The binder covers a largely helical patch on a carrier domain-containing protein from Mesorhizobium sp., where hydrophobic side chains lie among polar ones and neighbouring loops extend the surface.

Target sequence: MGGMKLIREVYTGVDWPLLDSFGEHRPSRLMQDQVTEAIYAAIEEVNLQLPHEQRLEKSLQTRFFGPDGSGLDSLGLVNLIVLVEQKVEEHAGKSISLVNDEVMSLSDSPFESVAKLSNFITSQLQS

Starting nanobody: QVQLVESGGGLVQPGGSLRLSCAASGSISSFSIMGWYRQAPGKQRELVAHILNKAFGIYADSVKGRFTISRDNAKNTVYLQMNSLKPEDTAVYYCNEKELEFVPSRGIYVTAYDSWGQGTQVTVSS

In silico complex, binder last:
Amino acid sequence: MGGMKLIREVYTGVDWPLLDSFGEHRPSRLMQDQVTEAIYAAIEEVNLQLPHEQRLEKSLQTRFFGPDGSGLDSLGLVNLIVLVEQKVEEHAGKSISLVNDEVMSLSDSPFESVAKLSNFITSQLQS
Amino acid sequence: QVQLVESGGGLVQPGGSLRLSCAASGSISSFSIMGWYRQAPGKQRELVAHILNKAFGIYADSVKGRFTISRDNAKNTVYLQMNSLKPEDTAVYYCNEKELEFVPSRGIYVTAYDSWGQGTQVTVSS
């Protein structure tokens, strides 16, 4: 009987039991889908605080900020990042910290787009 | 409150470099956004770069790979290293500082207050 449950995140490696065994069930597509949906949930919540013309689309190509003033300003970006941390924990059952010195020192920012952020978070949760 | 003083602007040839500094008088929390904006003649002010922490910089696409923002919290100073300068970088550059406050009842951060420098002219011309 496999009594250990992944729902409470009792493993250091991601192991989603579909069976009574500890077989590795970590297709990158499944985790990444959960992460992407978490990011979309954060976007949806941020959009509630934005004027209609400044709202973000829920798309992998969506950029969080743009050089011509499109997208989020600095404050909006901070609030999005905090919400993403919260939604990832809700959707994937894993804690992640995005507001820290290591992540914030990256020269190729993961916060540029949904796709980049989803890839970054997924890789962090699987390491 | 907080006064921001920019320095380091000037006239430079294309391909040259300048380093802008912005010194803040007074106390700045580490949880603040500091940044550089610029305004060219006849254009709207635009973001160049901002930094949330001492190492997290976000850049406009037009300056990525050429400009580097950094922050020294001990000196209350933010820097903009500008390399490979082009004529289109000609503008008045403004330093900005935003103090953030978490509002628990709304679950969001807001700007508690916001400060601007007087600007420093950068001219890139041969």

Every structure and every effect on binding here comes from computation, not experiment. Numbering runs sequentially along each chain, without an antibody scheme, and residues are the binder's unless marked as the target's. Each mutant is compared with the working design, the best one so far.

## Mutant 1: I108L

Q: True or false: I108L changes predicted binding very little.

A: False; predicted binding improves. In CDR3, I108 rests against target N79, while leucine only grazes it, so the contacts do not explain the gain. I108L enters the working design.

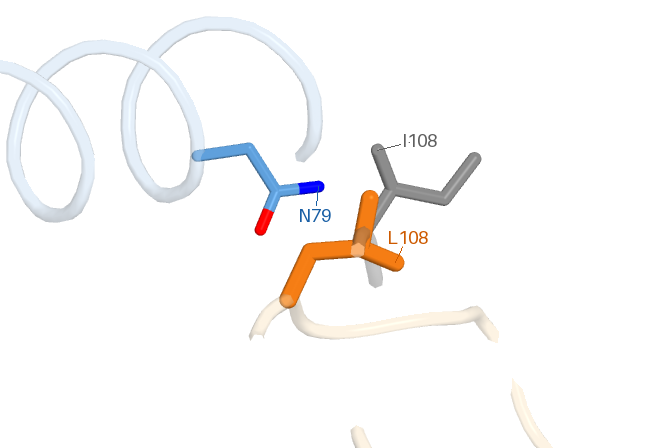
I108L beside target N79, with the old side chain gray, the new one orange and the target blue. In every panel, a dashed line is a polar contact in that particular model; the text goes by what most predictions agree on, which may be fewer bonds.

## Mutant 2: I28T

Q: Is I28T affinity-enhancing, affinity-reducing or affinity-neutral?

A: Affinity-neutral, as modelled. Neither side chain at this CDR1 position keeps hold of the target. Elsewhere, A55 meets target S105 and F56 gains a backbone hydrogen bond with target M104, without evident benefit. I28 stays.

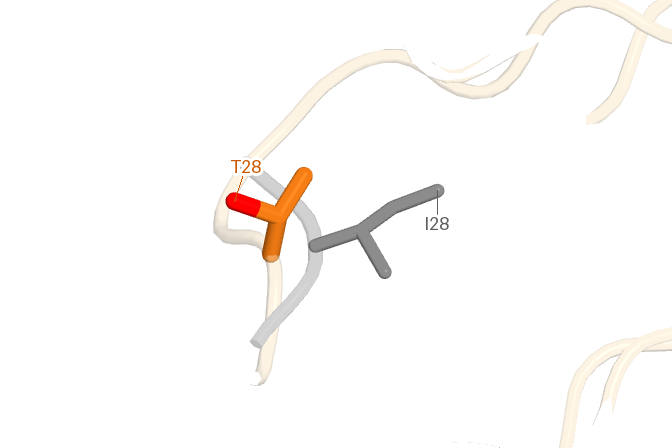
I28T, with no target residue near enough to draw.

## Mutant 3: L52Y+F56I

Q: Which way does L52Y+F56I shift affinity?

A: Downward; predicted affinity drops. In CDR2, L52 lies against target V78 and M104, and F56 against target F65, L77, M104 and F111. The mutant cannot be placed reliably and is dropped. Tyrosine may crowd this hydrophobic patch, or isoleucine may underfill it.

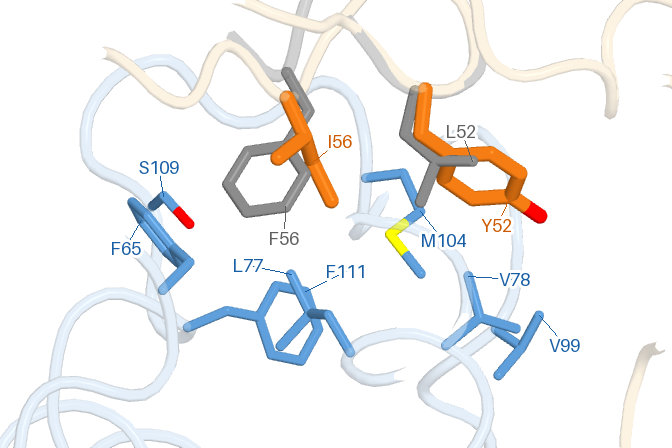
L52Y+F56I overlaid on the earlier pose, near target F65, L77, V78, M104 and F111.

## Mutant 4: L100N+Y109F

Q: What is the expected binding consequence of L100N+Y109F?

A: Decline. In CDR3, L100 brushes target L75, while Y109 covers target V78 and V82 and has a backbone hydrogen bond with target N79. The mutant's pose is uncertain. Either a polar amide beside a leucine or the missing tyrosine hydroxyl could be responsible, and neither edit is kept.

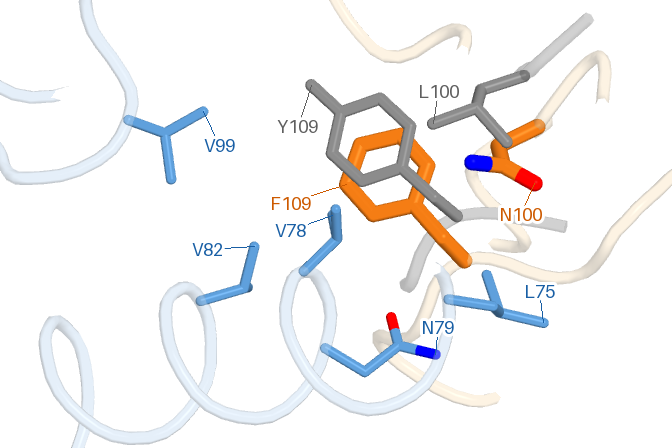
L100N+Y109F with target L75, V78, N79, V82 and V99.

## Mutant 5: L108Y+Y109R

Q: Is binding lost with L108Y+Y109R?

A: Yes, predicted binding falls sharply. L108 has little contact with target N79 to lose, but Y109R replaces a ring lying on two target valines with a charged chain. That looks costly, though with two edits and no dependable pose it remains an inference. Both are discarded.

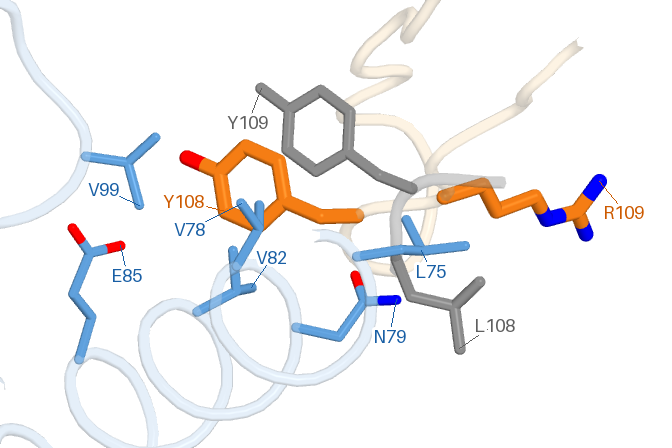
L108Y+Y109R overlaid on the earlier pose, near target V78, N79, V82 and E85.

## Mutant 6: I58V+L100S

Q: Is I58V+L100S an improvement or a regression?

A: A predicted regression. I58 in CDR2 leans on target F65, and L100 just reaches target L75. Both replacements are smaller and may leave these hydrophobic residues less covered, but no trustworthy pose emerges. The working design stands.

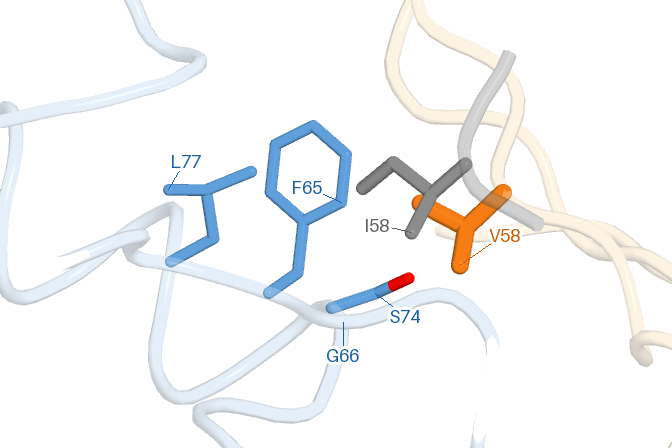
I58V with target F65, G66, S74 and L77.

## Mutant 7: S29A

Q: True or false: S29A makes little difference to modelled binding.

A: True. Neither serine nor alanine at this CDR1 position makes a lasting target contact. The backbone hydrogen bond between F56 and target M104 appears again, still without a clear benefit. The working design is unchanged.

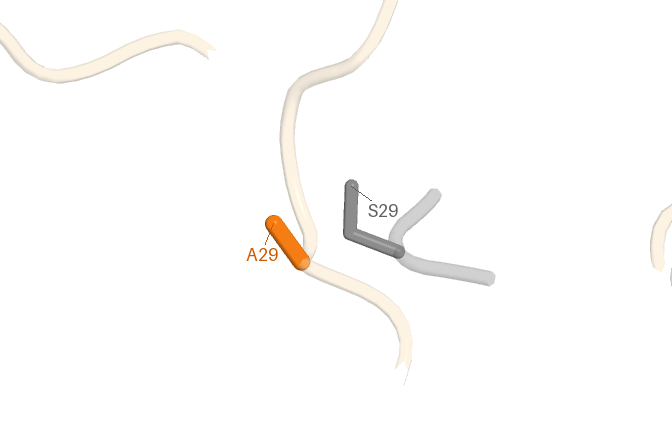
S29A, with no target residue within drawing range.

## Mutant 8: L52I+G57T

Q: Does L52I+G57T count as enhancing, reducing or neutral for affinity?

A: Enhancing, by prediction. I52 keeps leucine's contacts with target V78 and M104 and adds target S74. Position 57, also in CDR2, has no consistent contact before or after. Elsewhere, K54 gains a salt bridge with target D101, A55 meets target S105, and L100 settles onto target L75.

The two β-branched residues may steady the loop in a better-fitting shape, though neither can be credited alone. Both are carried forward.

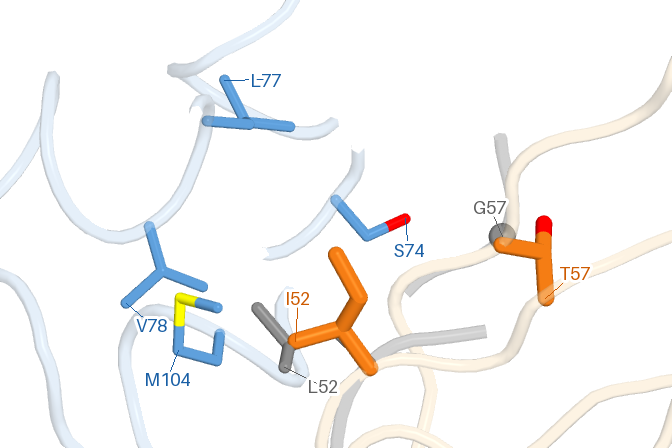
L52I+G57T with target S74, L77, V78 and M104.

## Mutant 9: L100H+Y109F

Q: In which direction does L100H+Y109F move affinity?

A: Steeply downward, in the computed comparison. L100 now sits against target L75, a pairing that polar histidine may spoil, and Y109 again loses its hydroxyl beside the target valines. The mutant has no convincing placement, and the two effects cannot be separated. Both edits are dropped.

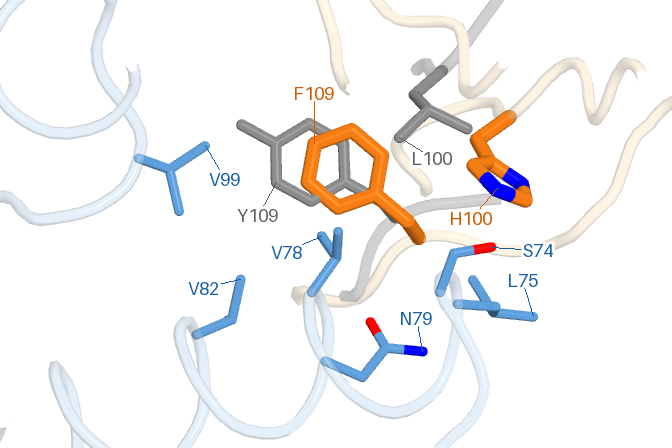
L100H+Y109F near target L75, V78, N79 and V82.

## Mutant 10: G107P+Y109K

Q: What verdict describes the predicted effect of G107P+Y109K on binding?

A: Decline, and a large one. G107 in CDR3 hydrogen-bonds through its backbone to target Q86. Proline restricts the backbone and lacks an amide hydrogen, while lysine is probably a poor substitute for a ring over target V78 and V82. No reliable pose settles the cause, and the pair is set aside.

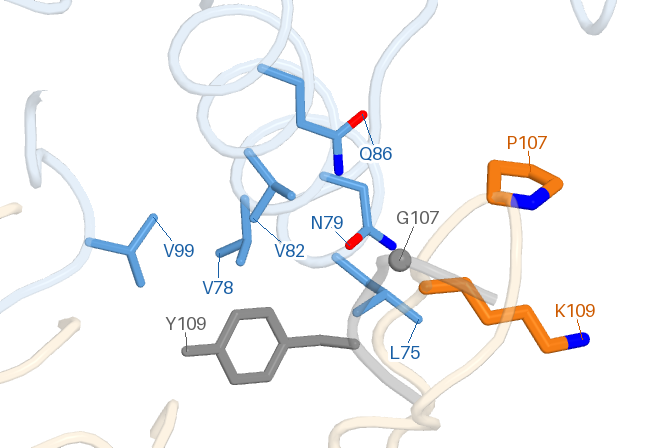
G107P+Y109K overlaid on the earlier pose, near target V78, N79, V82 and Q86.

## Mutant 11: F31Q+Y109N

Q: Does F31Q+Y109N cost any binding?

A: Yes, modelled binding declines heavily. F31 in CDR1 touches target V78 and V99, so it shares target V78 with Y109. Turning both rings into polar amides plausibly strips away hydrophobic packing, although the new arrangement is unresolved. Both rings stay.

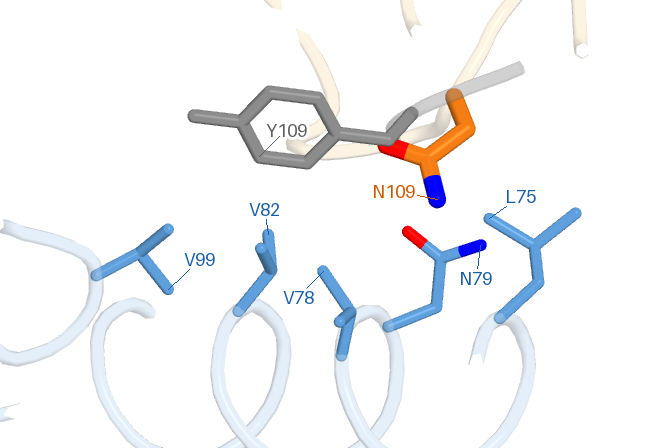
Y109N overlaid on the earlier pose, with target L75, V78, N79, V82 and V99.

## Mutant 12: F31W+G107N

Q: Does F31W+G107N improve on the working design or regress from it?

A: It is predicted to regress. W31 keeps target V78 but loses target V99. N107 only skims target E45 and Q86, without glycine's backbone hydrogen bond, and L108 loses the packing it now has on target N79. The larger residues may fit less snugly, and neither is adopted.

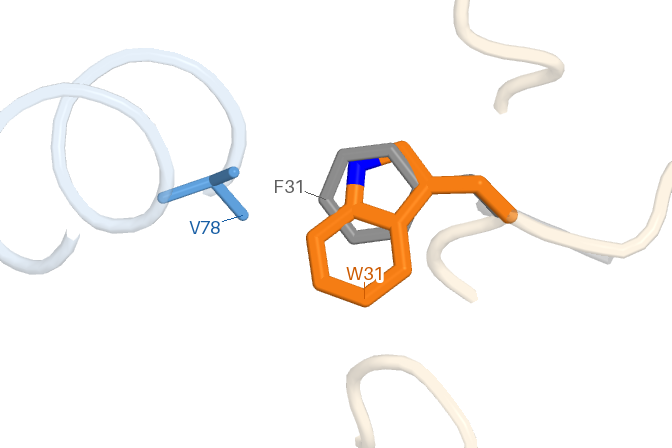
F31W beside target V78, with the old binder overlaid on the new pose.

## Mutant 13: A55P+L108M

Q: True or false: A55P+L108M leaves binding about the same.

A: False; predicted binding deteriorates greatly. A55 in CDR2 contacts target S105, and L108 contacts target N79. Proline may distort CDR2, or flexible methionine may sit less well, but the pose is too uncertain to tell. The pair is rejected.

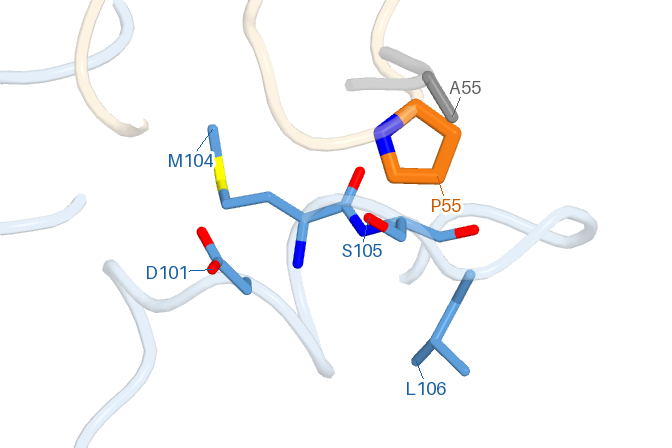
A55P overlaid on the earlier pose, with target D101, M104, S105 and L106.

## Mutant 14: S29A+L108K

Q: Is S29A+L108K affinity-enhancing, affinity-reducing or affinity-neutral?

A: Affinity-enhancing, as computed. Position 29 still has no stable contact, and K108 lies against target N79 as leucine does. Since S29A alone is neutral in an earlier working design, L108K is the likelier contributor. Lysine can pack with its stem while its charged tip stays in water, though the unchanged contacts leave the gain unexplained. Both edits are kept.

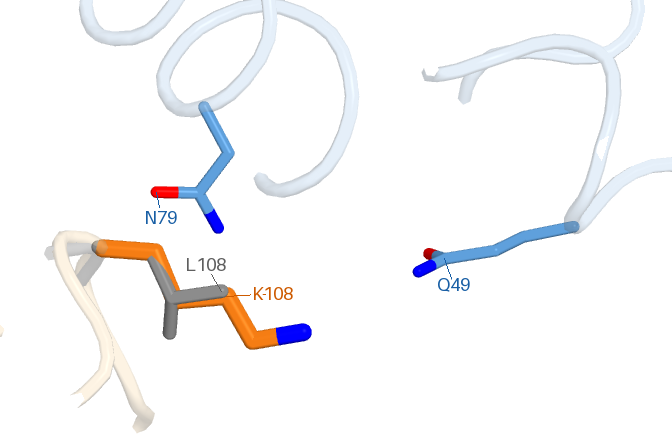
L108K with target Q49 and N79.

## Mutant 15: A55L

Q: Which way does A55L shift affinity?

A: Downward; predicted affinity drops a long way. Leucine touches target S105 just as alanine does, so no lost contact accounts for it. The position may have room only for a small side chain, which would also fit the result with bulkier, rigid proline. A55 stays.

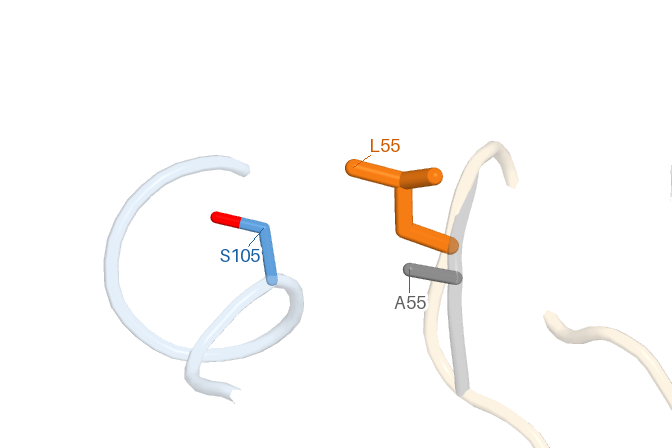
A55L beside target S105.

## What this target wants

The best design is mutant 14, carrying S29A+L52I+G57T+I108K relative to the start. Its predicted binding is far better than the starting nanobody's, with moderate confidence in the modelled interface.

Final sequence: QVQLVESGGGLVQPGGSLRLSCAASGSIASFSIMGWYRQAPGKQRELVAHIINKAFTIYADSVKGRFTISRDNAKNTVYLQMNSLKPEDTAVYYCNEKELEFVPSRGKYVTAYDSWGQGTQVTVSS

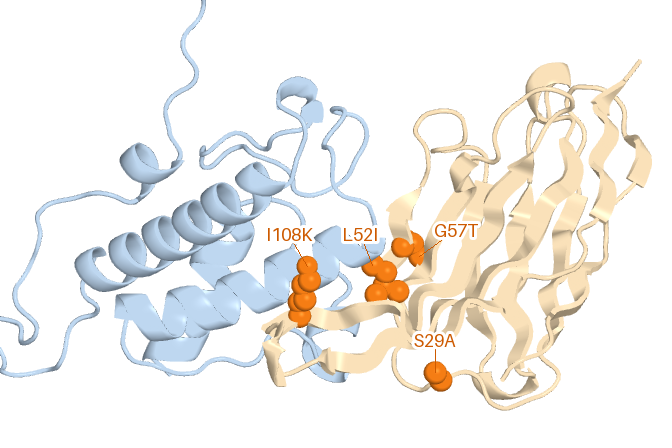
The final complex, with the target pale blue, the binder pale orange and side chains that differ from the start as orange spheres.

The predictions favor a hydrophobic centre: aromatic F31 and Y109 over the patch formed by target V78, V82 and V99, and F56 against target F65, L77, M104 and F111. Aliphatic I52, I58 and L100 add cover on target M104, F65 and L75 respectively.

Polar contacts surround it. H50 and N53 hydrogen-bond to target S74 and D101 respectively, and K54 forms a salt bridge with target D101, although no edit tests these three. The favored design also has small A55, glycine at 107 for the backbone bond to target Q86, and lysine at 108 beside target N79.

The predictions argue against bulk at 55. Less certainly, because those edits come in pairs, they also disfavor replacing Y109, polar residues at 31 or 100, and proline at 55 or 107.